A threonine sits in a short helical stretch on the surface of the target, a 4Fe-4S ferredoxin-type domain-containing protein. Its hydroxyl and backbone offer hydrogen bonds, while a leucine and an isoleucine close by offer nonpolar surface. A nanobody was designed against this site and then mutated. All structures and binding outcomes described here came from computational prediction, not from measurement.

Target sequence: MEESYHGISREEIPWYPRVDSEKCNGCGSCVEFCQKKVYVLDDKAVVANPYRCVVSCTGCLIKCPEGALSFPSMVELRDVMKELRKKYGIL

Starting nanobody: EVQLVESGGGLVQAGGSLRLFCAASGFFEVRPQIAWLRQAPGKRREWVALIMLMMMHDYADSVKDRFTISRDNAKNTVSLQMNSLKPEDTAIYFCARTHTDPPWLWGQGTQVTVSS

This is the structural model for those sequences.
Amino acid sequence: MEESYHGISREEIPWYPRVDSEKCNGCGSCVEFCQKKVYVLDDKAVVANPYRCVVSCTGCLIKCPEGALSFPSMVELRDVMKELRKKYGIL
Amino acid sequence: EVQLVESGGGLVQAGGSLRLFCAASGFFEVRPQIAWLRQAPGKRREWVALIMLMMMHDYADSVKDRFTISRDNAKNTVSLQMNSLKPEDTAIYFCARTHTDPPWLWGQGTQVTVSS
């Protein structure tokens, strides 16, 4: 059974962090913090496992001193989820 | 309209306890991620506690084992129980929804003063 989020395949939900490599100082705080191991440290933080990120989680933002992390818009997430629920026949 | 409102601040003696509340309304997410931060006079704003989905939470080392963050789903509030307070805990305490789009949303803050 593949990983799902309320009946939708996790890989269809575009929720994961992005790293601005120009701002990232390579401290690794996000790597240490994330219990889902979304990031690896390769000189800078790299999103190695984007679909391990918990949908709508932004906990790592507070750990980045340089403001190098960002997440998709909540409005865009809402719109995508609305369309995915229609596709899967979920109310 | 999206709002965060802090309450529960006040004056307390060292060693005492205080409970702060954060009321969140108007958010897209049912249970938004909430952080507590504090700012003492002349110092940078520092994070204190974070509550995430699935009851996950974390604390700054300086408050670990003294502060407890929790969520009341029935009241849509997040609270911060502060025990064994020290004068260095004196600060304005803010609750915030942590996100980049929309940007972080902050409450007005509530003053906590710990006297010796």
């Amino acid at each position: 059974m593949e990983e799902s989020y309320h009946g939708i395949s996790r890989e269809e939900i575009p929720w994961y962090p992005r790293v601005d490599s120009e701002k990232c100082n390579g401290c690794g705080s996000c790597v240490e913090f994330c219990q889902k191991k979304v990031y690896v440290l390769d000189d800078k933080a790299v999103v190695a496992n984007p679909y391990r990120c918990v949908v709508s989680c932004t906990g790592c933002l507070i750990k980045c001193p340089e403001g190098a992390l960002s997440f998709p818009s909540m409005v865009e997430l809402r719109d995508v989820m609305k369309e995915l629920r229609k596709k899967y026949g979920i109310l | 309209e999206v709002q965060l409102v802090e309450s529960g601040g006040g004056l307390v003696q060292a060693g005492g306890s205080l409970r702060l509340f954060c009321a969140a309304s108007g958010f897209f997410e049912v249970r938004p991620q909430i952080a507590w931060l504090r700012q003492a006079p002349g110092k940078r704003r520092e994070w204190v506690a974070l509550i995430m989905l699935m009851m996950m939470h974390d604390y700054a080392d300086s408050v670990k084992d003294r502060f407890t963050i929790s969520r009341d789903n029935a009241k849509n509030t997040v609270s911060l129980q502060m025990n064994s307070l020290k004068p260095e805990d004196t600060a304005i305490y803010f609750c915030a929804r942590t996100h980049t789009d929309p940007p972080w949303l902050w409450g007005q803050g509530t003053q906590v003063t710990v006297s010796s």

Residues are numbered sequentially along each chain, not by an antibody scheme. The threonine was the target's Thr58, and in the starting model the nanobody's Gln33 and Thr98 both hydrogen-bonded to it. The nanobody's CDR2 loop lay against target Phe33 and Gly59, while CDR1 and CDR3 reached a second helix at target Met74. Each mutant was compared with the working design, the best one up to that point.

## Position 98

Thr98Ser, in CDR3, underperformed the starting design in silico. The nanobody's threonine had hydrogen-bonded to target Thr58 through both backbone and side chain, whereas the mutant could not be placed reliably. Serine keeps the hydroxyl but lacks the methyl group, so the smaller, freer side chain may have supported the loop less well.

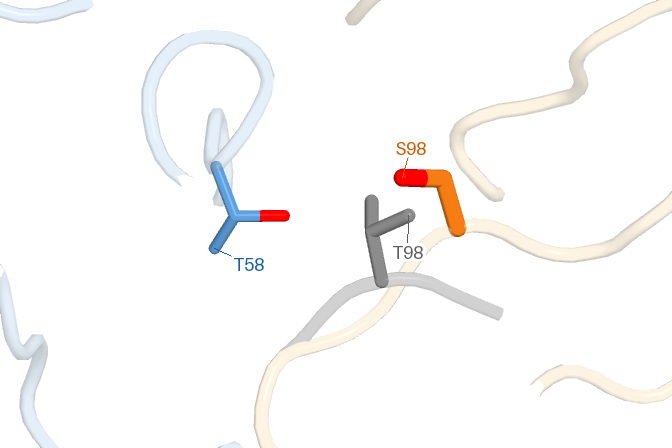
Thr98Ser beside target Thr58, with the old side chain in gray, the new one in orange and the target in blue. Each close-up shows one of several predicted models, with close polar atoms joined by dashes; some don't hold up in repeat predictions, and the text doesn't count them.

## Positions 28 and 58

Phe28Glu with Asp58Tyr was predicted to impair binding, and no dependable complex emerged. In CDR1, Phe28 had rested against target Met74 and Arg78. In CDR2, Asp58 had touched target Phe33 and formed a salt bridge with Lys63. The pair put a charge on a largely nonpolar contact and removed one from an ion pair, and either could have been costly.

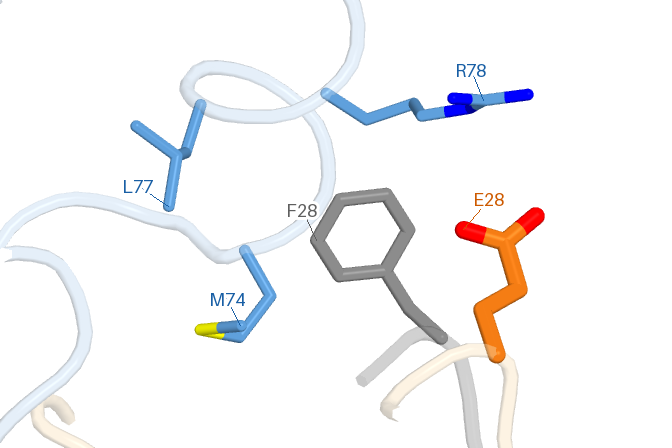
Phe28Glu, laid onto the earlier pose, near target Met74, Leu77 and Arg78.

## Positions 53 and 101

With Leu53Thr and Asp101Asn, the modelled interaction got weaker and the pose became uncertain. Leu53 in CDR2 had only grazed the target loop from Val54 to Cys57. Asp101 in CDR3 had lain against target Ser73 and shared a backbone hydrogen bond with Met74. Asparagine could in principle keep both, so these contacts did not explain the result.

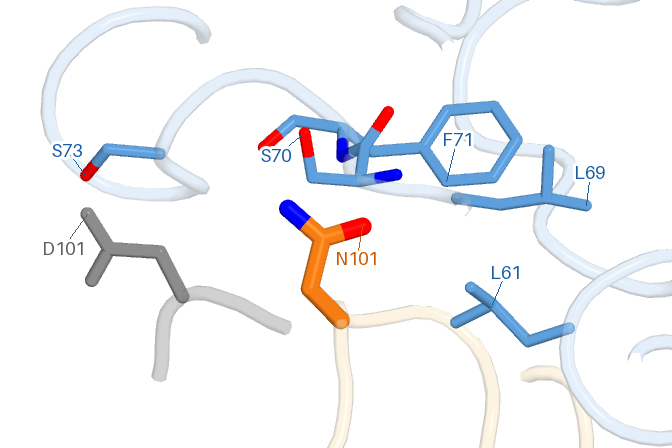
Asp101Asn, laid onto the earlier pose, near target Ser70, Phe71 and Ser73.

## Positions 28 and 50

The mutant carrying Phe28Leu and Leu50Glu underperformed in silico, with no clear docking position. Leucine kept position 28 nonpolar but gave up the flat ring that had met target Met74 and Arg78. Leu50 in CDR2 had covered target Gly59, where a partly buried glutamate would probably lack a partner for its charge.

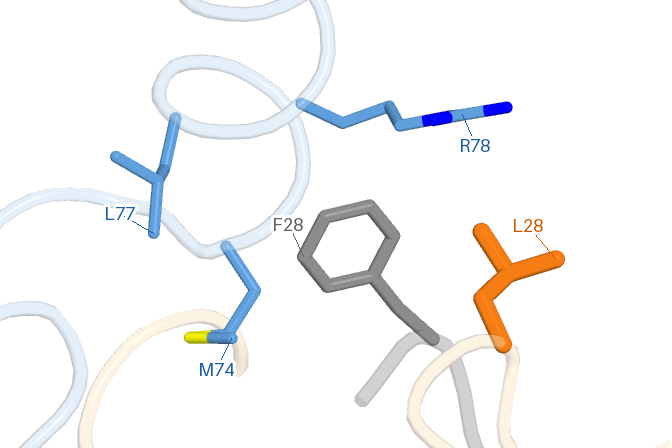
Phe28Leu, laid onto the earlier pose, near target Met74, Leu77 and Arg78.

## Position 28

Phe28Met on its own weakened the modelled interaction and left the nanobody's placement in doubt. Methionine is hydrophobic and similar in size to phenylalanine, but it is flexible. This suggested that the surface at target Met74 and Arg78 suited a rigid ring better than a nonpolar chain.

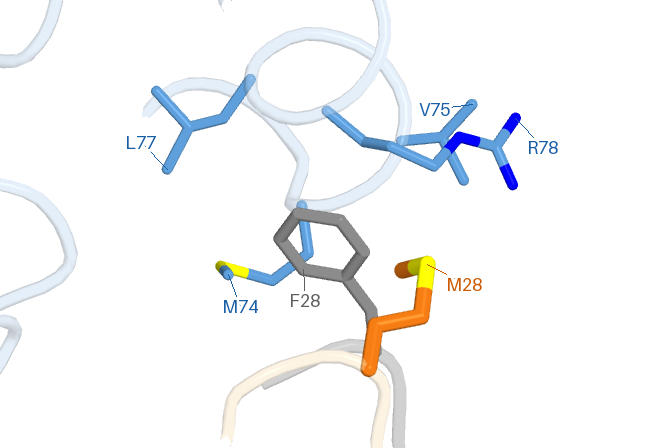
Phe28Met beside target Met74, Val75, Leu77 and Arg78.

## Position 53

Leu53Gln was predicted to improve binding. Where the leucine had hardly reached the target loop, the glutamine hydrogen-bonded to Ser56, and the nanobody's Arg97 gained a hydrogen bond to target Thr58. A long side chain with an amide tip seemed well matched to this polar spot. The mutant became the working design.

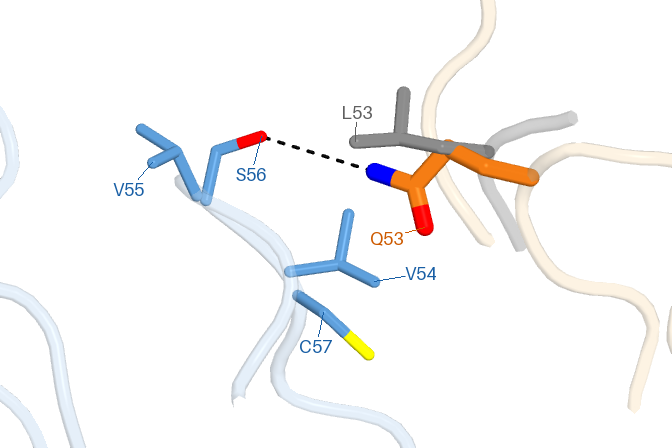
Leu53Gln beside target Val54, Val55, Ser56 and Cys57.

## Positions 28 and 99

Phe28Thr and His99Glu together badly underperformed the new working design in silico, yielding no trustworthy pose. His99 in CDR3 had nestled among target Trp15, Thr58, Phe71, Ser73 and Met74, mostly nonpolar company for a carboxylate. Threonine at 28 was probably too short to replace the phenyl ring. Two rings were lost at once, so their effects could not be separated.

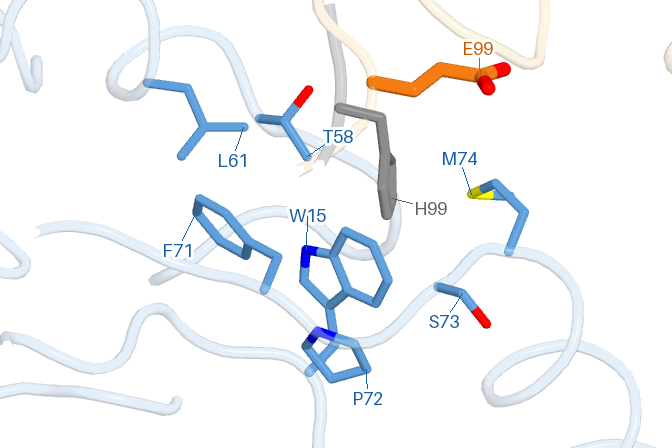
His99Glu among target Trp15, Thr58, Phe71, Ser73 and Met74.

## Positions 50 and 101

Leu50Tyr combined with Asp101Asn was predicted to impair binding severely, and the model found no convincing arrangement. Leu50 now fitted against target Phe33 and Gly59, perhaps leaving too little room for tyrosine. Asp101 had still been touching target Ser73 and Met74. Its mutation had now appeared in two weaker mutants, but never alone.

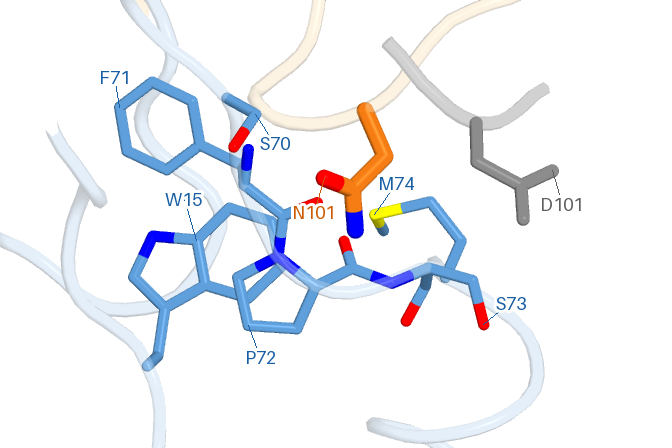
Asp101Asn, laid onto the earlier pose, near target Phe71, Ser73 and Met74.

## Positions 98 and 99

With Thr98Gln and His99Tyr, the modelled interaction became much stronger. Gln98 kept the backbone hydrogen bond to target Thr58 and extended to Leu61. Tyr99 lay against Met74 alone, giving up the histidine's other contacts.

The surroundings shifted too. The nanobody's Glu29 gained contact with target Ser56 and Met74, and its Met54 with Lys36. Meanwhile its Thr100, Pro102 and Trp104 let go of target Leu61, Met74 and Ile62, respectively. The gain may have reflected a better seating of the loops as a whole, and neither mutation could be credited alone. Both passed into the working design.

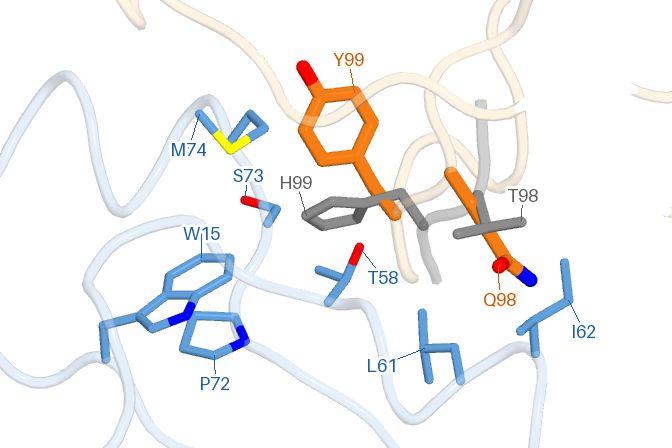
Thr98Gln and His99Tyr near target Trp15, Thr58, Leu61 and Met74.

## Positions 98 and 99 again

Gln98Met with Tyr99Leu fell far short of the working design in silico. Met98 retained the backbone bond to target Thr58 but leaned on Ile62 instead of Leu61, and Leu99 still touched Met74. In CDR2, Met52 lost target Cys57 and Met54 lost Lys36. These nonpolar replacements apparently reached the same region without holding the nanobody in quite the same position.

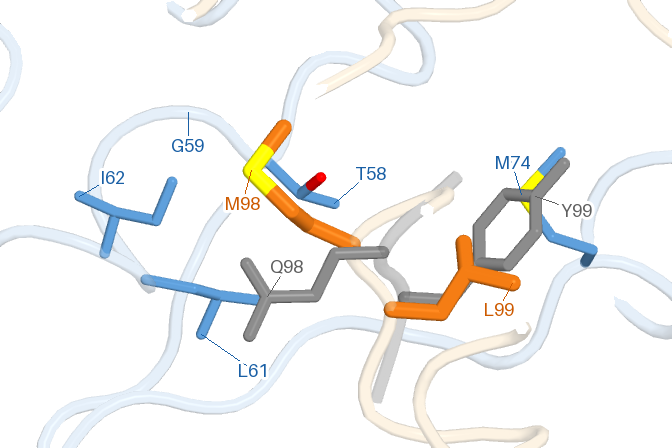
Gln98Met and Tyr99Leu near target Thr58, Leu61, Ile62 and Met74.

## Positions 28 and 100

Phe28Met and Thr100Asn made the modelled interaction much weaker. Phe28 had by now spread across target Met74, Leu77, Arg78 and Met81, and methionine kept all but Met74. The nanobody's Glu29 also lost Met74, and its Met52 lost Cys57. In CDR3, Asn100 preserved the threonine's contacts with target Ser70 and Phe71, including the hydrogen bond to the Phe71 backbone. These modest changes hardly accounted for so large a drop, although methionine at 28 had already fared worse alone.

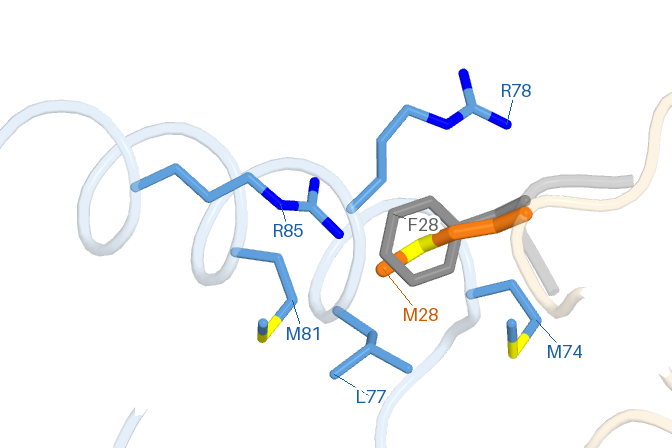
Phe28Met beside target Met74, Leu77, Arg78 and Met81.

## Positions 97 and 100

Arg97Ile plus Thr100Ala was predicted to impair binding heavily, and the complex was no longer well defined. Arg97 in CDR3 had hydrogen-bonded to target Thr58 and the Ser56 backbone, while Thr100 had bonded to the Phe71 backbone. Neither new side chain can donate a hydrogen bond, a plausible reason for the loss.

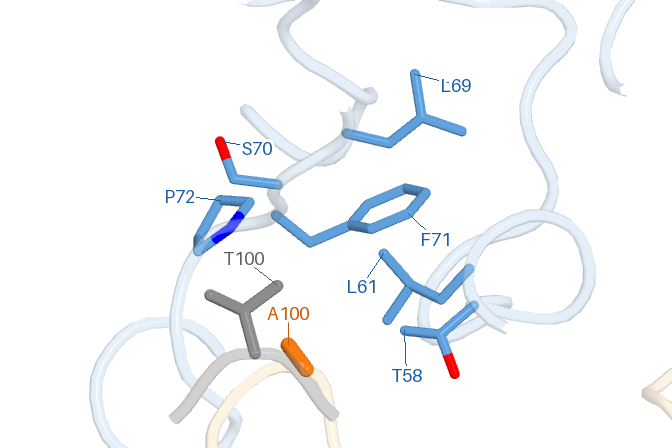
Thr100Ala near target Leu61, Ser70 and Phe71.

## Position 58

Asp58Trp greatly underperformed in silico and gave no reliable pose. The nanobody's aspartate had paired with target Lys63 while touching Phe33. Tryptophan might in principle stack on that phenylalanine, but it removed the charge and added considerable bulk. This single mutation suggested that a small acidic residue suited the spot.

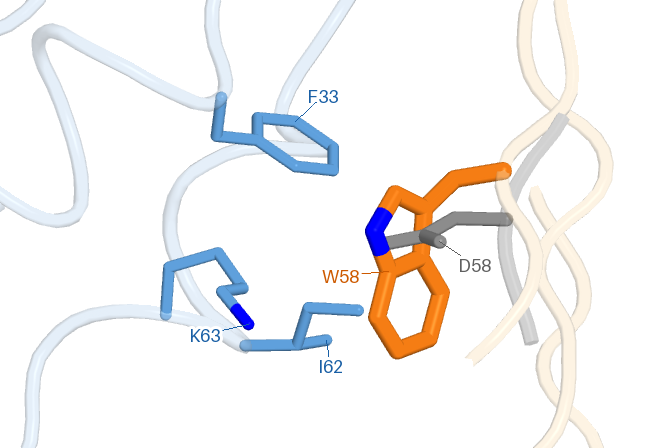
Asp58Trp beside target Phe33, Ile62 and Lys63.

## Position 99

After Tyr99Asn, the modelled interaction weakened sharply and the nanobody's position became unclear. The tyrosine had packed against target Met74, and methionine often sits favorably on an aromatic face. A short amide offers no such face. The result fitted a preference for a ring here, as did the earlier paired mutants bearing glutamate or leucine.

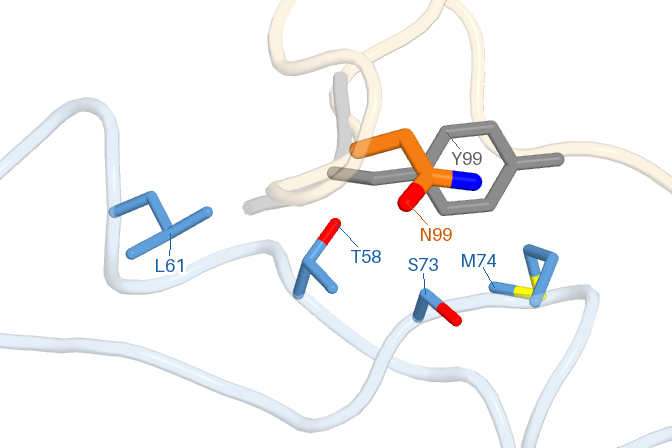
Tyr99Asn near target Thr58, Leu61, Ser73 and Met74.

## Positions 28 and 100 with charges

Phe28Lys and Thr100Asp were predicted to impair binding drastically, leaving no credible docked model. Lysine replaced the ring on the target's Met74 helix and could have been repelled by Arg78. Aspartate, unlike threonine, cannot normally donate a side-chain hydrogen bond to a backbone carbonyl such as that of target Phe71. Either mismatch might have sufficed.

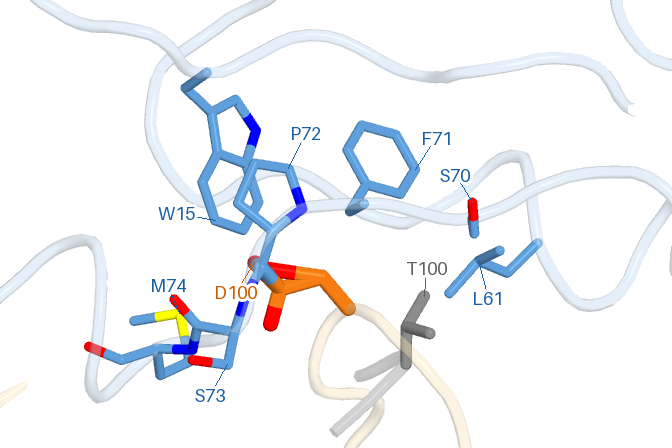
Thr100Asp near target Leu61, Ser70, Phe71 and Ser73.

## Positions 33 and 97

The Gln33Arg and Arg97Lys mutant underperformed by a wide margin in silico, and its pose could not be trusted. Gln33 in CDR1 had hydrogen-bonded to the side chain of target Thr58 and to the backbone of Thr58 and Gly59. Arg97 had linked target Ser56 and Thr58. Arginine is longer than glutamine and cannot accept hydrogen bonds, while lysine lacks arginine's broad donor group, so both could have disturbed this network.

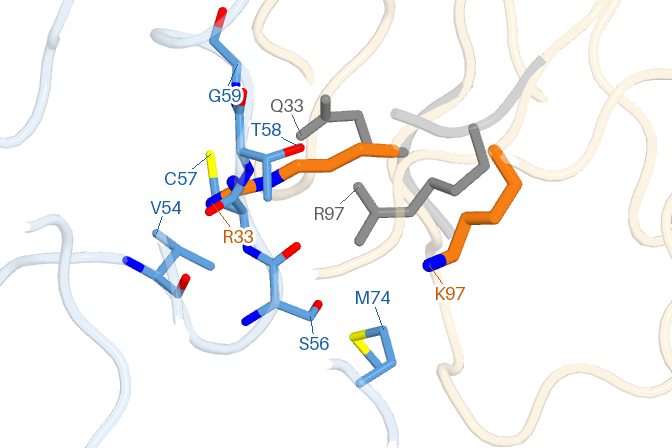
Gln33Arg and Arg97Lys, laid onto the earlier pose, near target Ser56, Thr58 and Gly59.

## Positions 28 and 100 with polar residues

Phe28Thr with Thr100Asn left the modelled interaction far weaker, without a settled pose. Asn100 had kept its contacts with target Ser70 and Phe71 when paired with Met28. The loss of the pose therefore pointed, tentatively, to Thr28, which offered little surface to the helix from target Met74 to Met81.

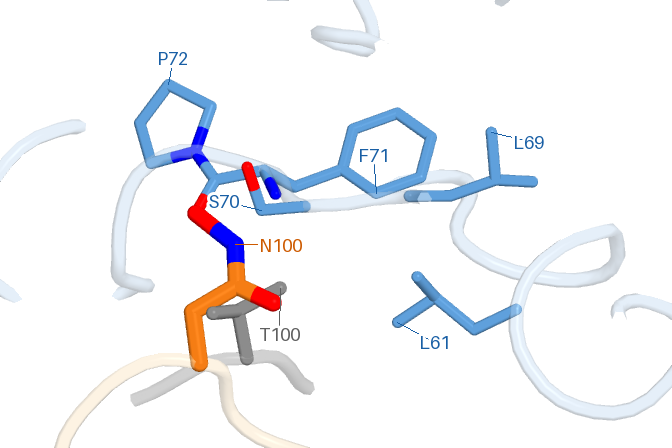
Thr100Asn near target Leu61, Ser70 and Phe71.

## Positions 28 and 31

Phe28Tyr with Arg31Pro outperformed the working design in silico. Tyr28 kept an aromatic ring against target Leu77 and Arg78, though it no longer touched Met74 or Met81. Position 31 made no lasting contact with the target before or after. Proline may have stiffened CDR1, but the contacts did not explain the gain or show which mutation produced it. Both were kept.

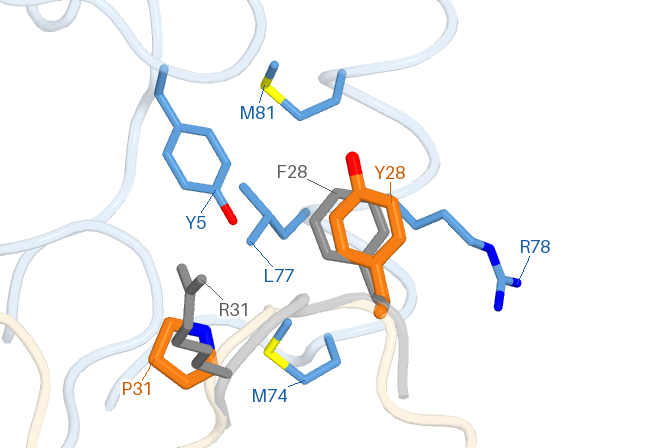
Phe28Tyr and Arg31Pro, with target Tyr5, Met74, Leu77, Arg78 and Met81.

## What the predictions favored

That last mutant was the best overall, combining Phe28Tyr, Arg31Pro, Leu53Gln, Thr98Gln and His99Tyr. Its interface was modelled with confidence, and it was predicted to bind far better than the starting nanobody.

Final nanobody: EVQLVESGGGLVQAGGSLRLFCAASGFYEVPPQIAWLRQAPGKRREWVALIMQMMMHDYADSVKDRFTISRDNAKNTVSLQMNSLKPEDTAIYFCARQYTDPPWLWGQGTQVTVSS

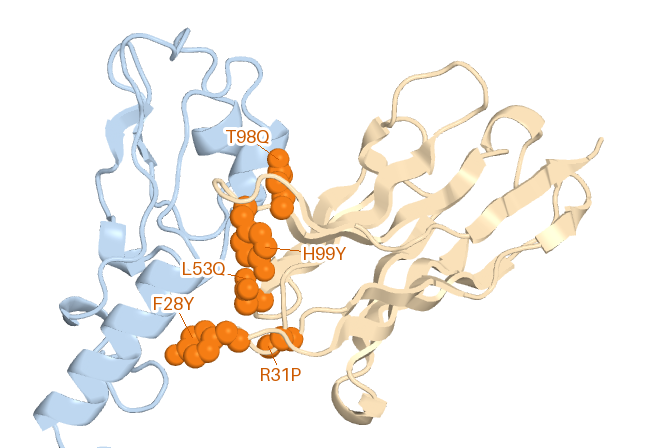
The whole final complex, with the target in pale blue, the nanobody in pale orange and the side chains that differ from the start as orange spheres.

The predictions favored a polar center around target Ser56 and Thr58, served by the nanobody's Gln33, Gln53, Arg97 and the backbone of Gln98. Against the target's second helix they favored aromatic rings, one at nanobody position 28 for Leu77 and Arg78 and another at 99 for Met74. Around these, the best model placed Leu50 and Met52 over target Phe33 and Gly59, Trp47 and Trp104 on Ile62, Asp58 opposite Lys63, and Thr100 at the Phe71 backbone.

Single mutations argued most directly for glutamine over leucine at nanobody position 53, and against methionine at 28, tryptophan at 58, serine at 98 and asparagine at 99. Paired mutations suggested, less firmly, avoiding charge or extra bulk at 50, acids at 99 and 100, and changes at 33, 97 and 101. Overall, the models favored well-placed hydrogen bonds around the target's threonine, flanked by aromatic packing and a salt bridge.